User: The target is the diversity-generating retroelement protein Avd, from Chloroflexota.

Target sequence: MSESPIFVKTYDLIQWLLPRTLKFSREYRFALAVPIQNHAFALQRCLIEAARANEKRETAYHLRQADVELTLLRYKIRLSRDLRVLNFQGYEHAGRLIDEVGRLLGGWMKQRGVDDAKAS

Starting binder: SLREELVKELQKLEGELEQKKAKLFKEVMAAQKAGDEEAEAKAVKAFDITEDQIASVKALIFRNQ

Here is the predicted structure of the unmutated complex.
Amino acid sequence: MSESPIFVKTYDLIQWLLPRTLKFSREYRFALAVPIQNHAFALQRCLIEAARANEKRETAYHLRQADVELTLLRYKIRLSRDLRVLNFQGYEHAGRLIDEVGRLLGGWMKQRGVDDAKAS
Amino acid sequence: SLREELVKELQKLEGELEQKKAKLFKEVMAAQKAGDEEAEAKAVKAFDITEDQIASVKALIFRNQ
Repeated sequence: MSESPIFVKTYDLIQWLLPRTLKFSREYRFALAVPIQNHAFALQRCLIEAARANEKRETAYHLRQADVELTLLRYKIRLSRDLRVLNFQGYEHAGRLIDEVGRLLGGWMKQRGVDDAKAS
Repeated sequence: SLREELVKELQKLEGELEQKKAKLFKEVMAAQKAGDEEAEAKAVKAFDITEDQIASVKALIFRNQ
């Protein structure tokens, strides 16, 4: 119960991202490093709120917000590579961690019928 | 059903694109090691296109399951 895979994988993502973004050059600290960290923590918060929600519609709301945060994180990781703040190997690794969380999030969203009109 | 057949074909395509992405990653690494900037740029562009195609296919699979 407390070892739900999505929470484990989200923690793994944060644990990898935090030290990597702290190594970003100083000029990108507030433009990239801090926003990336904030997206990762906001993603985690959204997942916790979804797990604690009492109703399906509230759960669906928080899962949609988690998906937004994950998407924004993906964009900023791509931008970090394009600006050469993150090398290609780091970009690809971050992408795999993000994809794993995304796969689990998609499964949870499908289980709760987030994009299924029948569930509404 | 047609919907189930569509999802099956999309999953097959996703698998093929993932294999292509893995190959392109190796090509980027090899080009970087060789110092071949033109080959690197070409491989990175192909990698990015493939990555975008995978995202589109995953979205279609999600909508149709």

Advisor: All structures and swap effects here are inferred from computer predictions, not measured.

User: What do S1->N, G15->E and E27->Q do to the binder?

Advisor: Together they are expected to hurt binding. None of these positions holds a steady contact with the target before or after, so the contacts don't explain the decline. The starting binder remains the parent sequence.

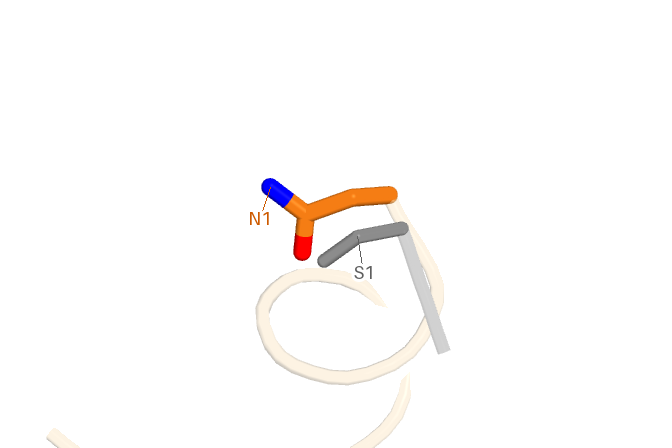
S1->N with the old binder overlaid on the new pose, in close-up colours of gray for old side chains, orange for new and blue for target residues, none of which is near enough to draw here. In every panel, a dashed line is a polar contact in that particular model; a bond that most other predictions lack is treated as absent in the text.

User: What about V44->E, K58->H and F62->E?

Advisor: This set is predicted to impair binding severely and is dropped. In helix 2, E44 still lies against target F88, but puts a charge beside an aromatic ring, probably a poor match. H58 loses a faint touch on target D99, and E62 gives up the old ring's contacts with target G106 and K110.

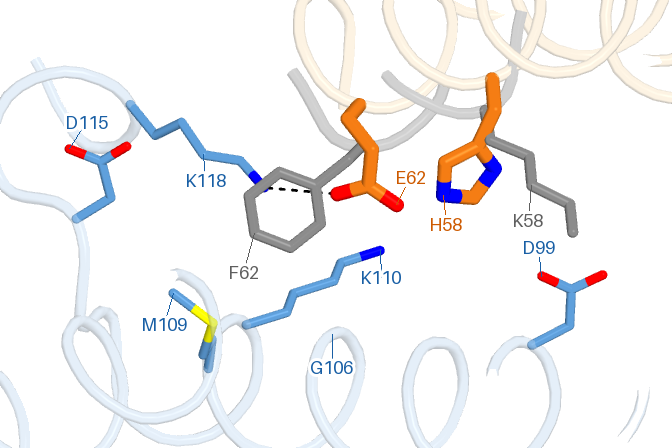
F62->E and K58->H, with target D99, G106, M109 and K110.

User: And K21->R, F47->M and F62->H?

Advisor: They are expected to hurt badly. The binder can no longer be placed reliably, so its new contacts are unknown. In the parent sequence, which stays, K21 grazes target D99, F47 rests on target F88, and F62 on target G106 and K110. Losing either ring could contribute.

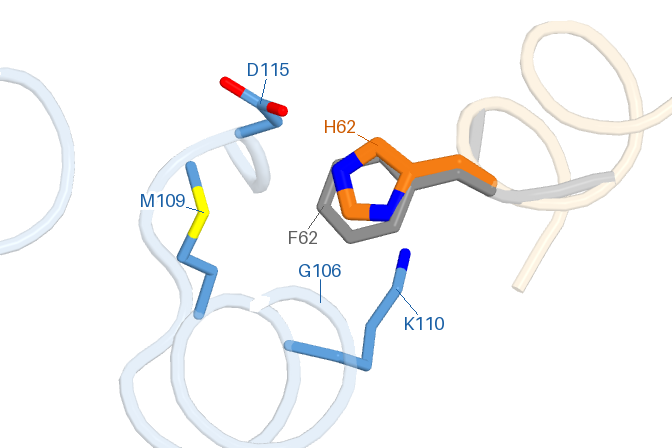
F62->H overlaid on the parent pose, with target G106, M109, K110 and D115.

User: How do V28->I, D48->Q and F62->W fare?

Advisor: Binding is predicted to be greatly impaired, with no trustworthy pose, so they are discarded. The swaps enlarge side chains that touch target F88 and K110, and remove the charge with which D48 pairs with target R78 and R81. Their effects can't be separated.

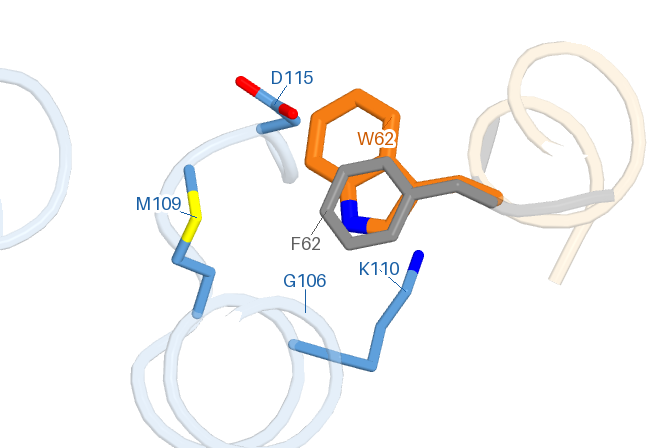
F62->W overlaid on the parent pose, with target G106, M109, K110 and D115.

User: What happens with K42->A and A55->M?

Advisor: The pair is expected to hurt and is not kept. Position 42 has no lasting target contact either way. M55 reaches target R74 and binder D52 gains a salt bridge to target R78, but F62 loses its backbone hydrogen bond to target K110. The new contacts apparently don't compensate for the other changes.

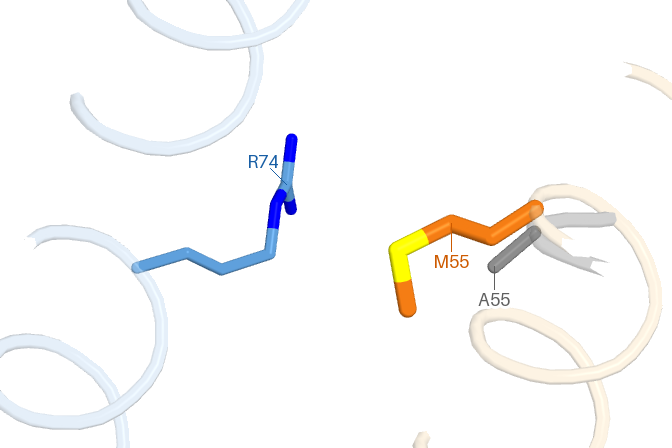
A55->M, with target R74.

User: And E51->A, A55->M and K58->F?

Advisor: These are predicted to improve binding, and become part of the parent sequence. A51 gives up a salt bridge to target R78 and contacts with target Y91, and the binder shifts. M55 now lies across target D99, G102 and R103, while F58 settles against R103. Flexible methionine can fill the space over a glycine, and an aromatic ring suits arginine better than a positive lysine does.

Binder E40 also gains a salt bridge to target R84, V44 meets target R81, and D48 hydrogen-bonds to Y91, although F62 loses its backbone bond to target K110. Since M55 also appeared in the previous round, any benefit from it seems to depend on the accompanying swaps.

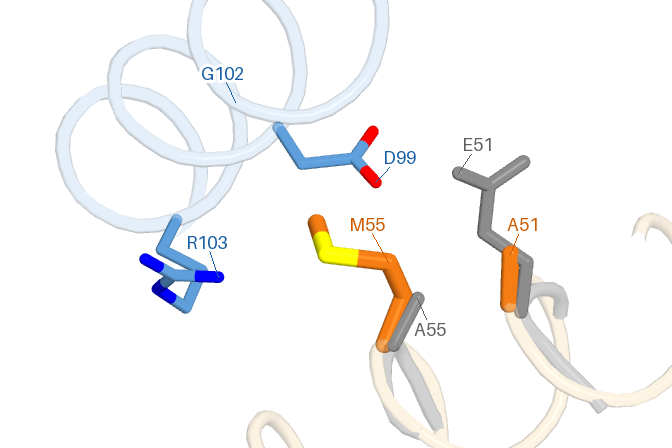
A55->M and E51->A with the old binder overlaid on the new pose, showing target D99, G102 and R103.

User: What do D48->Q, F58->L and F62->L do?

Advisor: A steep loss of binding is predicted, so the parent sequence stands. Neutral Q48 only brushes target R78, R81 and Y91, where aspartate made salt bridges and a hydrogen bond. L58 loses target R103, as does M55, and L62 touches target G106 instead of G107 and K110. Several parts of the interface appear to loosen at once.

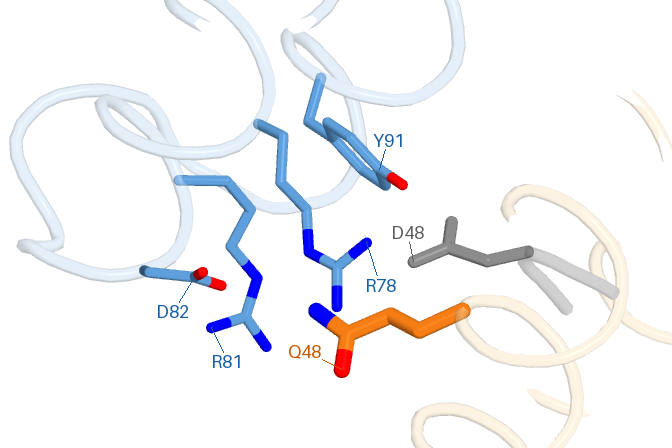
D48->Q, with target R78, R81, D82 and Y91.

User: What about Q32->D, D48->E and R63->D?

Advisor: They are expected to hurt a great deal and are set aside. E48 keeps the salt bridge to target R81, but loses R78 and Y91 and brings its charge near target D82, suggesting that length matters here as well as charge. D32 only skims target R84, and binder M29 leaves target F88. D63 turns a repulsion with target K110 into a salt bridge, but that doesn't rescue the set.

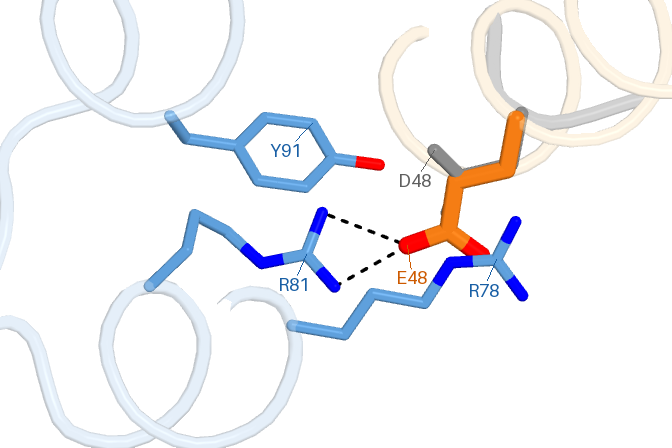
D48->E, with target R78, R81 and Y91.

User: And Q32->N with E40->K?

Advisor: This pair is predicted to impair binding sharply and is left out. K40 cannot pair with the positive target R84 as glutamate did, and the shorter N32 loses light contacts with target R84 and F88. Binder M29 and V44 also come away from target F88 and R81, respectively. The charge reversal is a plausible cause, though it isn't tested alone.

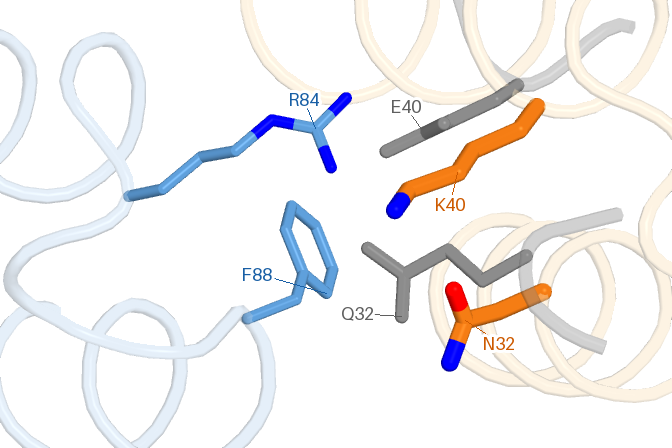
E40->K and Q32->N, with target R84 and F88.

User: How about K21->H, M29->I and F47->L?

Advisor: Predicted binding suffers heavily, and no dependable pose emerges. In the parent sequence, which is retained, K21 only grazes target R96, but M29 touches target F88 and F47 nestles against target F88, Y91 and E92. The replacements at 29 and 47 are still hydrophobic, so shape may matter around this aromatic patch.

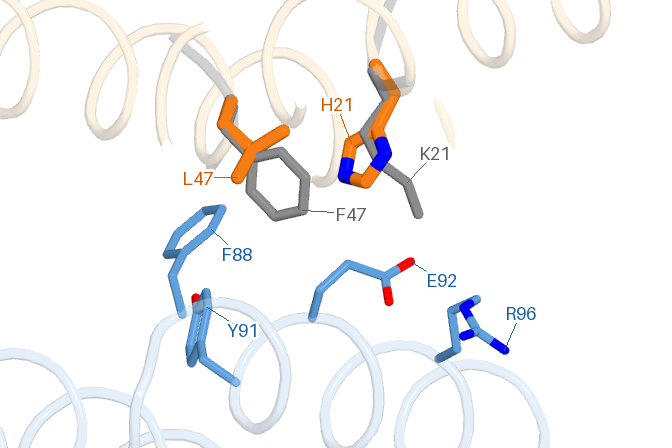
F47->L and K21->H overlaid on the parent pose, with target F88, Y91, E92 and R96.

User: What comes of D48->N and M55->Y?

Advisor: These are expected to hurt substantially, and neither is adopted. N48 still touches target R78 and hydrogen-bonds to target Y91, but without a charge it forms neither salt bridge. The binder shifts, and bulky Y55 meets target T71 and R74 instead of D99, G102 and R103. As with M55 in round five, contact with R74 accompanies a poorer prediction.

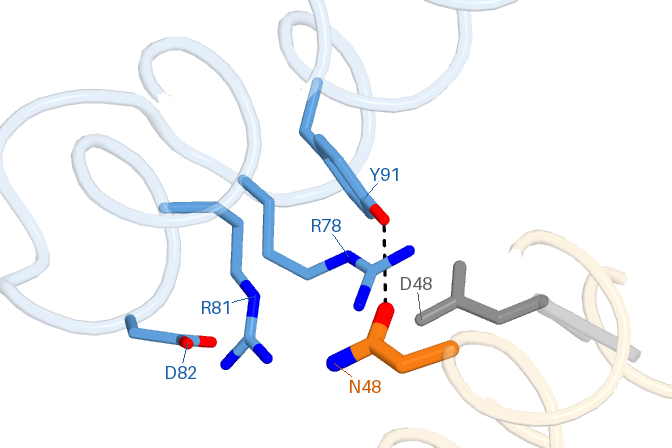
D48->N, with target R78, R81, D82 and Y91.

User: And K21->P, D48->T and F58->L?

Advisor: The prediction is for greatly impaired binding, with the binder's position uncertain, so the parent sequence is unchanged. Proline may disrupt helix 1, threonine lacks the charge that paired with target R78 and R81, and leucine removes the ring that lay on target R103. Any of these could be responsible.

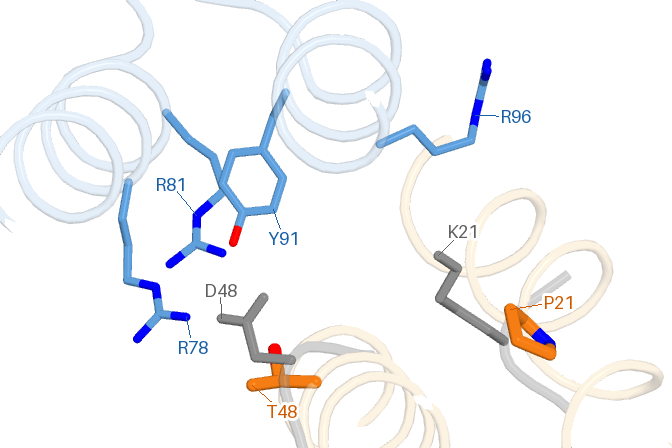
D48->T and K21->P overlaid on the parent pose, with target R78, R81, Y91 and R96.

User: What about S1->N and F62->S?

Advisor: They are expected to help, and both join the parent sequence. N1 stays clear of the target. S62 trades the ring's packing on target G107 and K110 for a backbone hydrogen bond to K110, and binder R63 no longer sits against that like-charged lysine. A small side chain may let the end of the helix settle more comfortably, though N1 could also contribute.

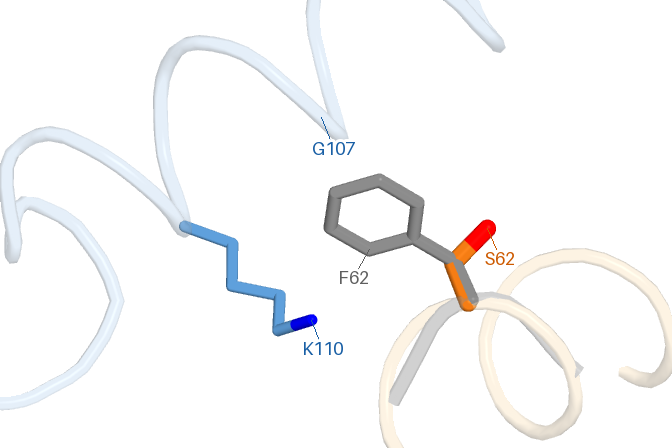
F62->S, with target G107 and K110.

User: How do Q32->F, F47->W and F58->Y fare?

Advisor: Binding is predicted to be much impaired, and they are not carried forward. W47 and Y58 keep their predecessors' target partners, while F32 loses the faint touches on target R84 and F88. Meanwhile binder M29 loses target F88, V44 loses target R81, and D48 loses its hydrogen bond to target Y91. The added bulk may push these neighbours away.

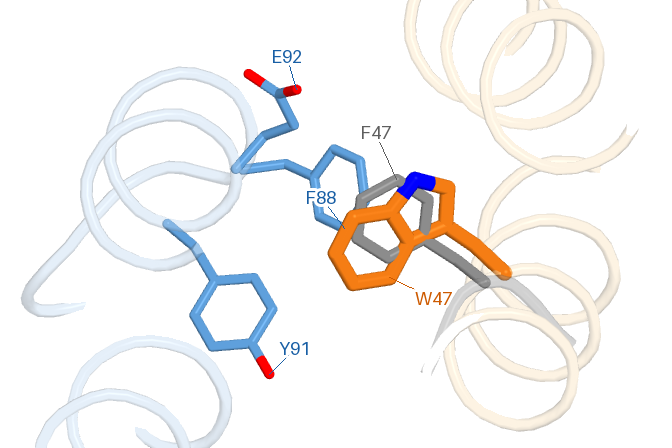
F47->W, with target F88, Y91 and E92.

User: And Q19->E with D52->E?

Advisor: Predicted binding is essentially unchanged, so the parent sequence stays. The longer E52 reaches target R78 to form a salt bridge, and position 19 remains off the interface. An extra ion pair need not bring a net gain.

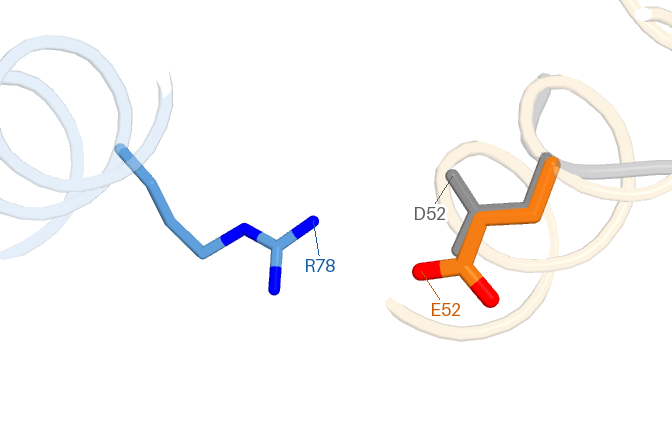
D52->E, with target R78.

User: What about D52->E, S56->E and L60->Q?

Advisor: This combination is predicted to improve binding and becomes the parent sequence. E52 again pairs with target R78, while positions 56 and 60 have no steady target contact before or after. The previous round had the same bridge, so contacts don't explain the difference. E56 might favour the helix or complement the target's positive charge from a distance, and Q60 might suit an exposed position better than leucine.

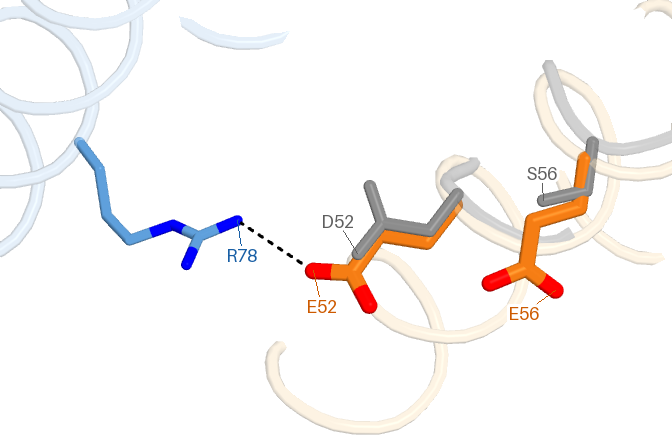
D52->E and S56->E, with target R78.

User: What do E40->M, M55->A and F58->V do?

Advisor: They are expected to hurt severely, leave no reliable pose, and are dropped. M40 lacks the charge that paired with target R84, and the small A55 and V58 probably cannot cover target D99 and R103 as methionine and phenylalanine did.

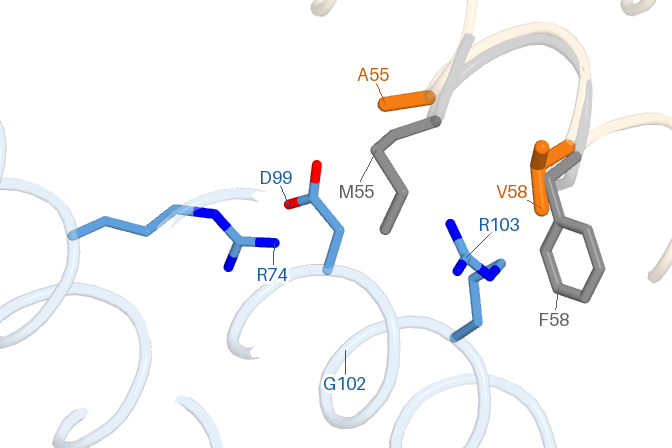
M55->A and F58->V overlaid on the parent pose, with target R74, D99, G102 and R103.

User: And Q32->L with E40->W?

Advisor: A large drop in binding is predicted, again without a credible placement, so the pair is discarded. Hydrophobic side chains replace the glutamine that skimmed target R84 and F88 and the glutamate that paired with R84. Losing that salt bridge may be the cause, as may crowding by tryptophan.

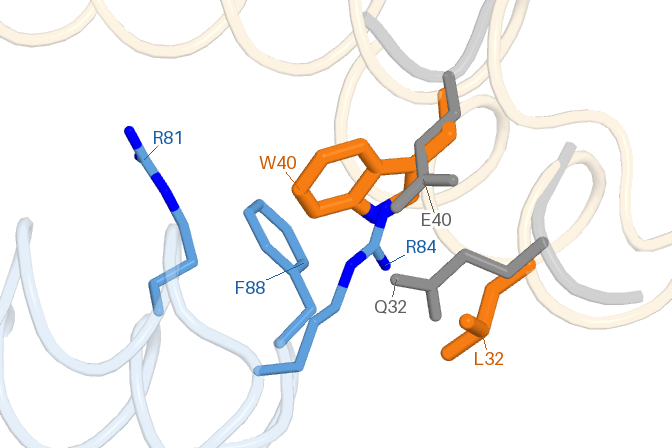
E40->W and Q32->L overlaid on the parent pose, with target R81, R84 and F88.

User: Which design comes out best, and what does this target want from a binder?

Advisor: The best carries S1->N, E51->A, D52->E, A55->M, S56->E, K58->F, L60->Q and F62->S. It is predicted to bind far better than the starting binder, with a confidently modelled interface.

Final binder: NLREELVKELQKLEGELEQKKAKLFKEVMAAQKAGDEEAEAKAVKAFDITAEQIMEVFAQISRNQ

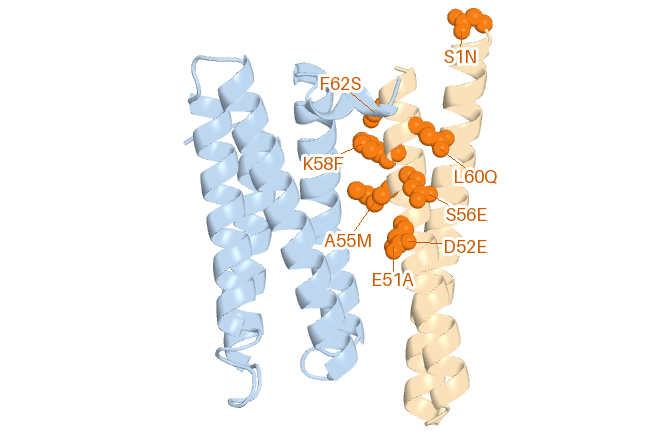
The whole final complex, with the target pale blue, the binder pale orange and side chains that differ from the start as orange spheres.

The predictions favor a hydrophobic cluster around target F88, formed by binder F25, V28, M29, V44 and F47, with F47 also meeting target Y91 and E92. Beside it, they favor acidic side chains facing the target's arginines: E40 for R84, D48 for R78 and R81, and, less decisively, E52 for R78. Farther along helix 2, they favor M55 and aromatic F58 against target R103, in combination with a small A51, and a small S62 whose backbone bonds to target K110.

Swaps always come in groups here, so the cautions rest on recurring patterns. The predictions argue against replacing binder D48, even with glutamate, removing the negative charge at 40, reshaping the side chains around target F88, or exchanging F58 for a smaller aliphatic residue. They also discourage gaining outlying salt bridges at the expense of these central contacts.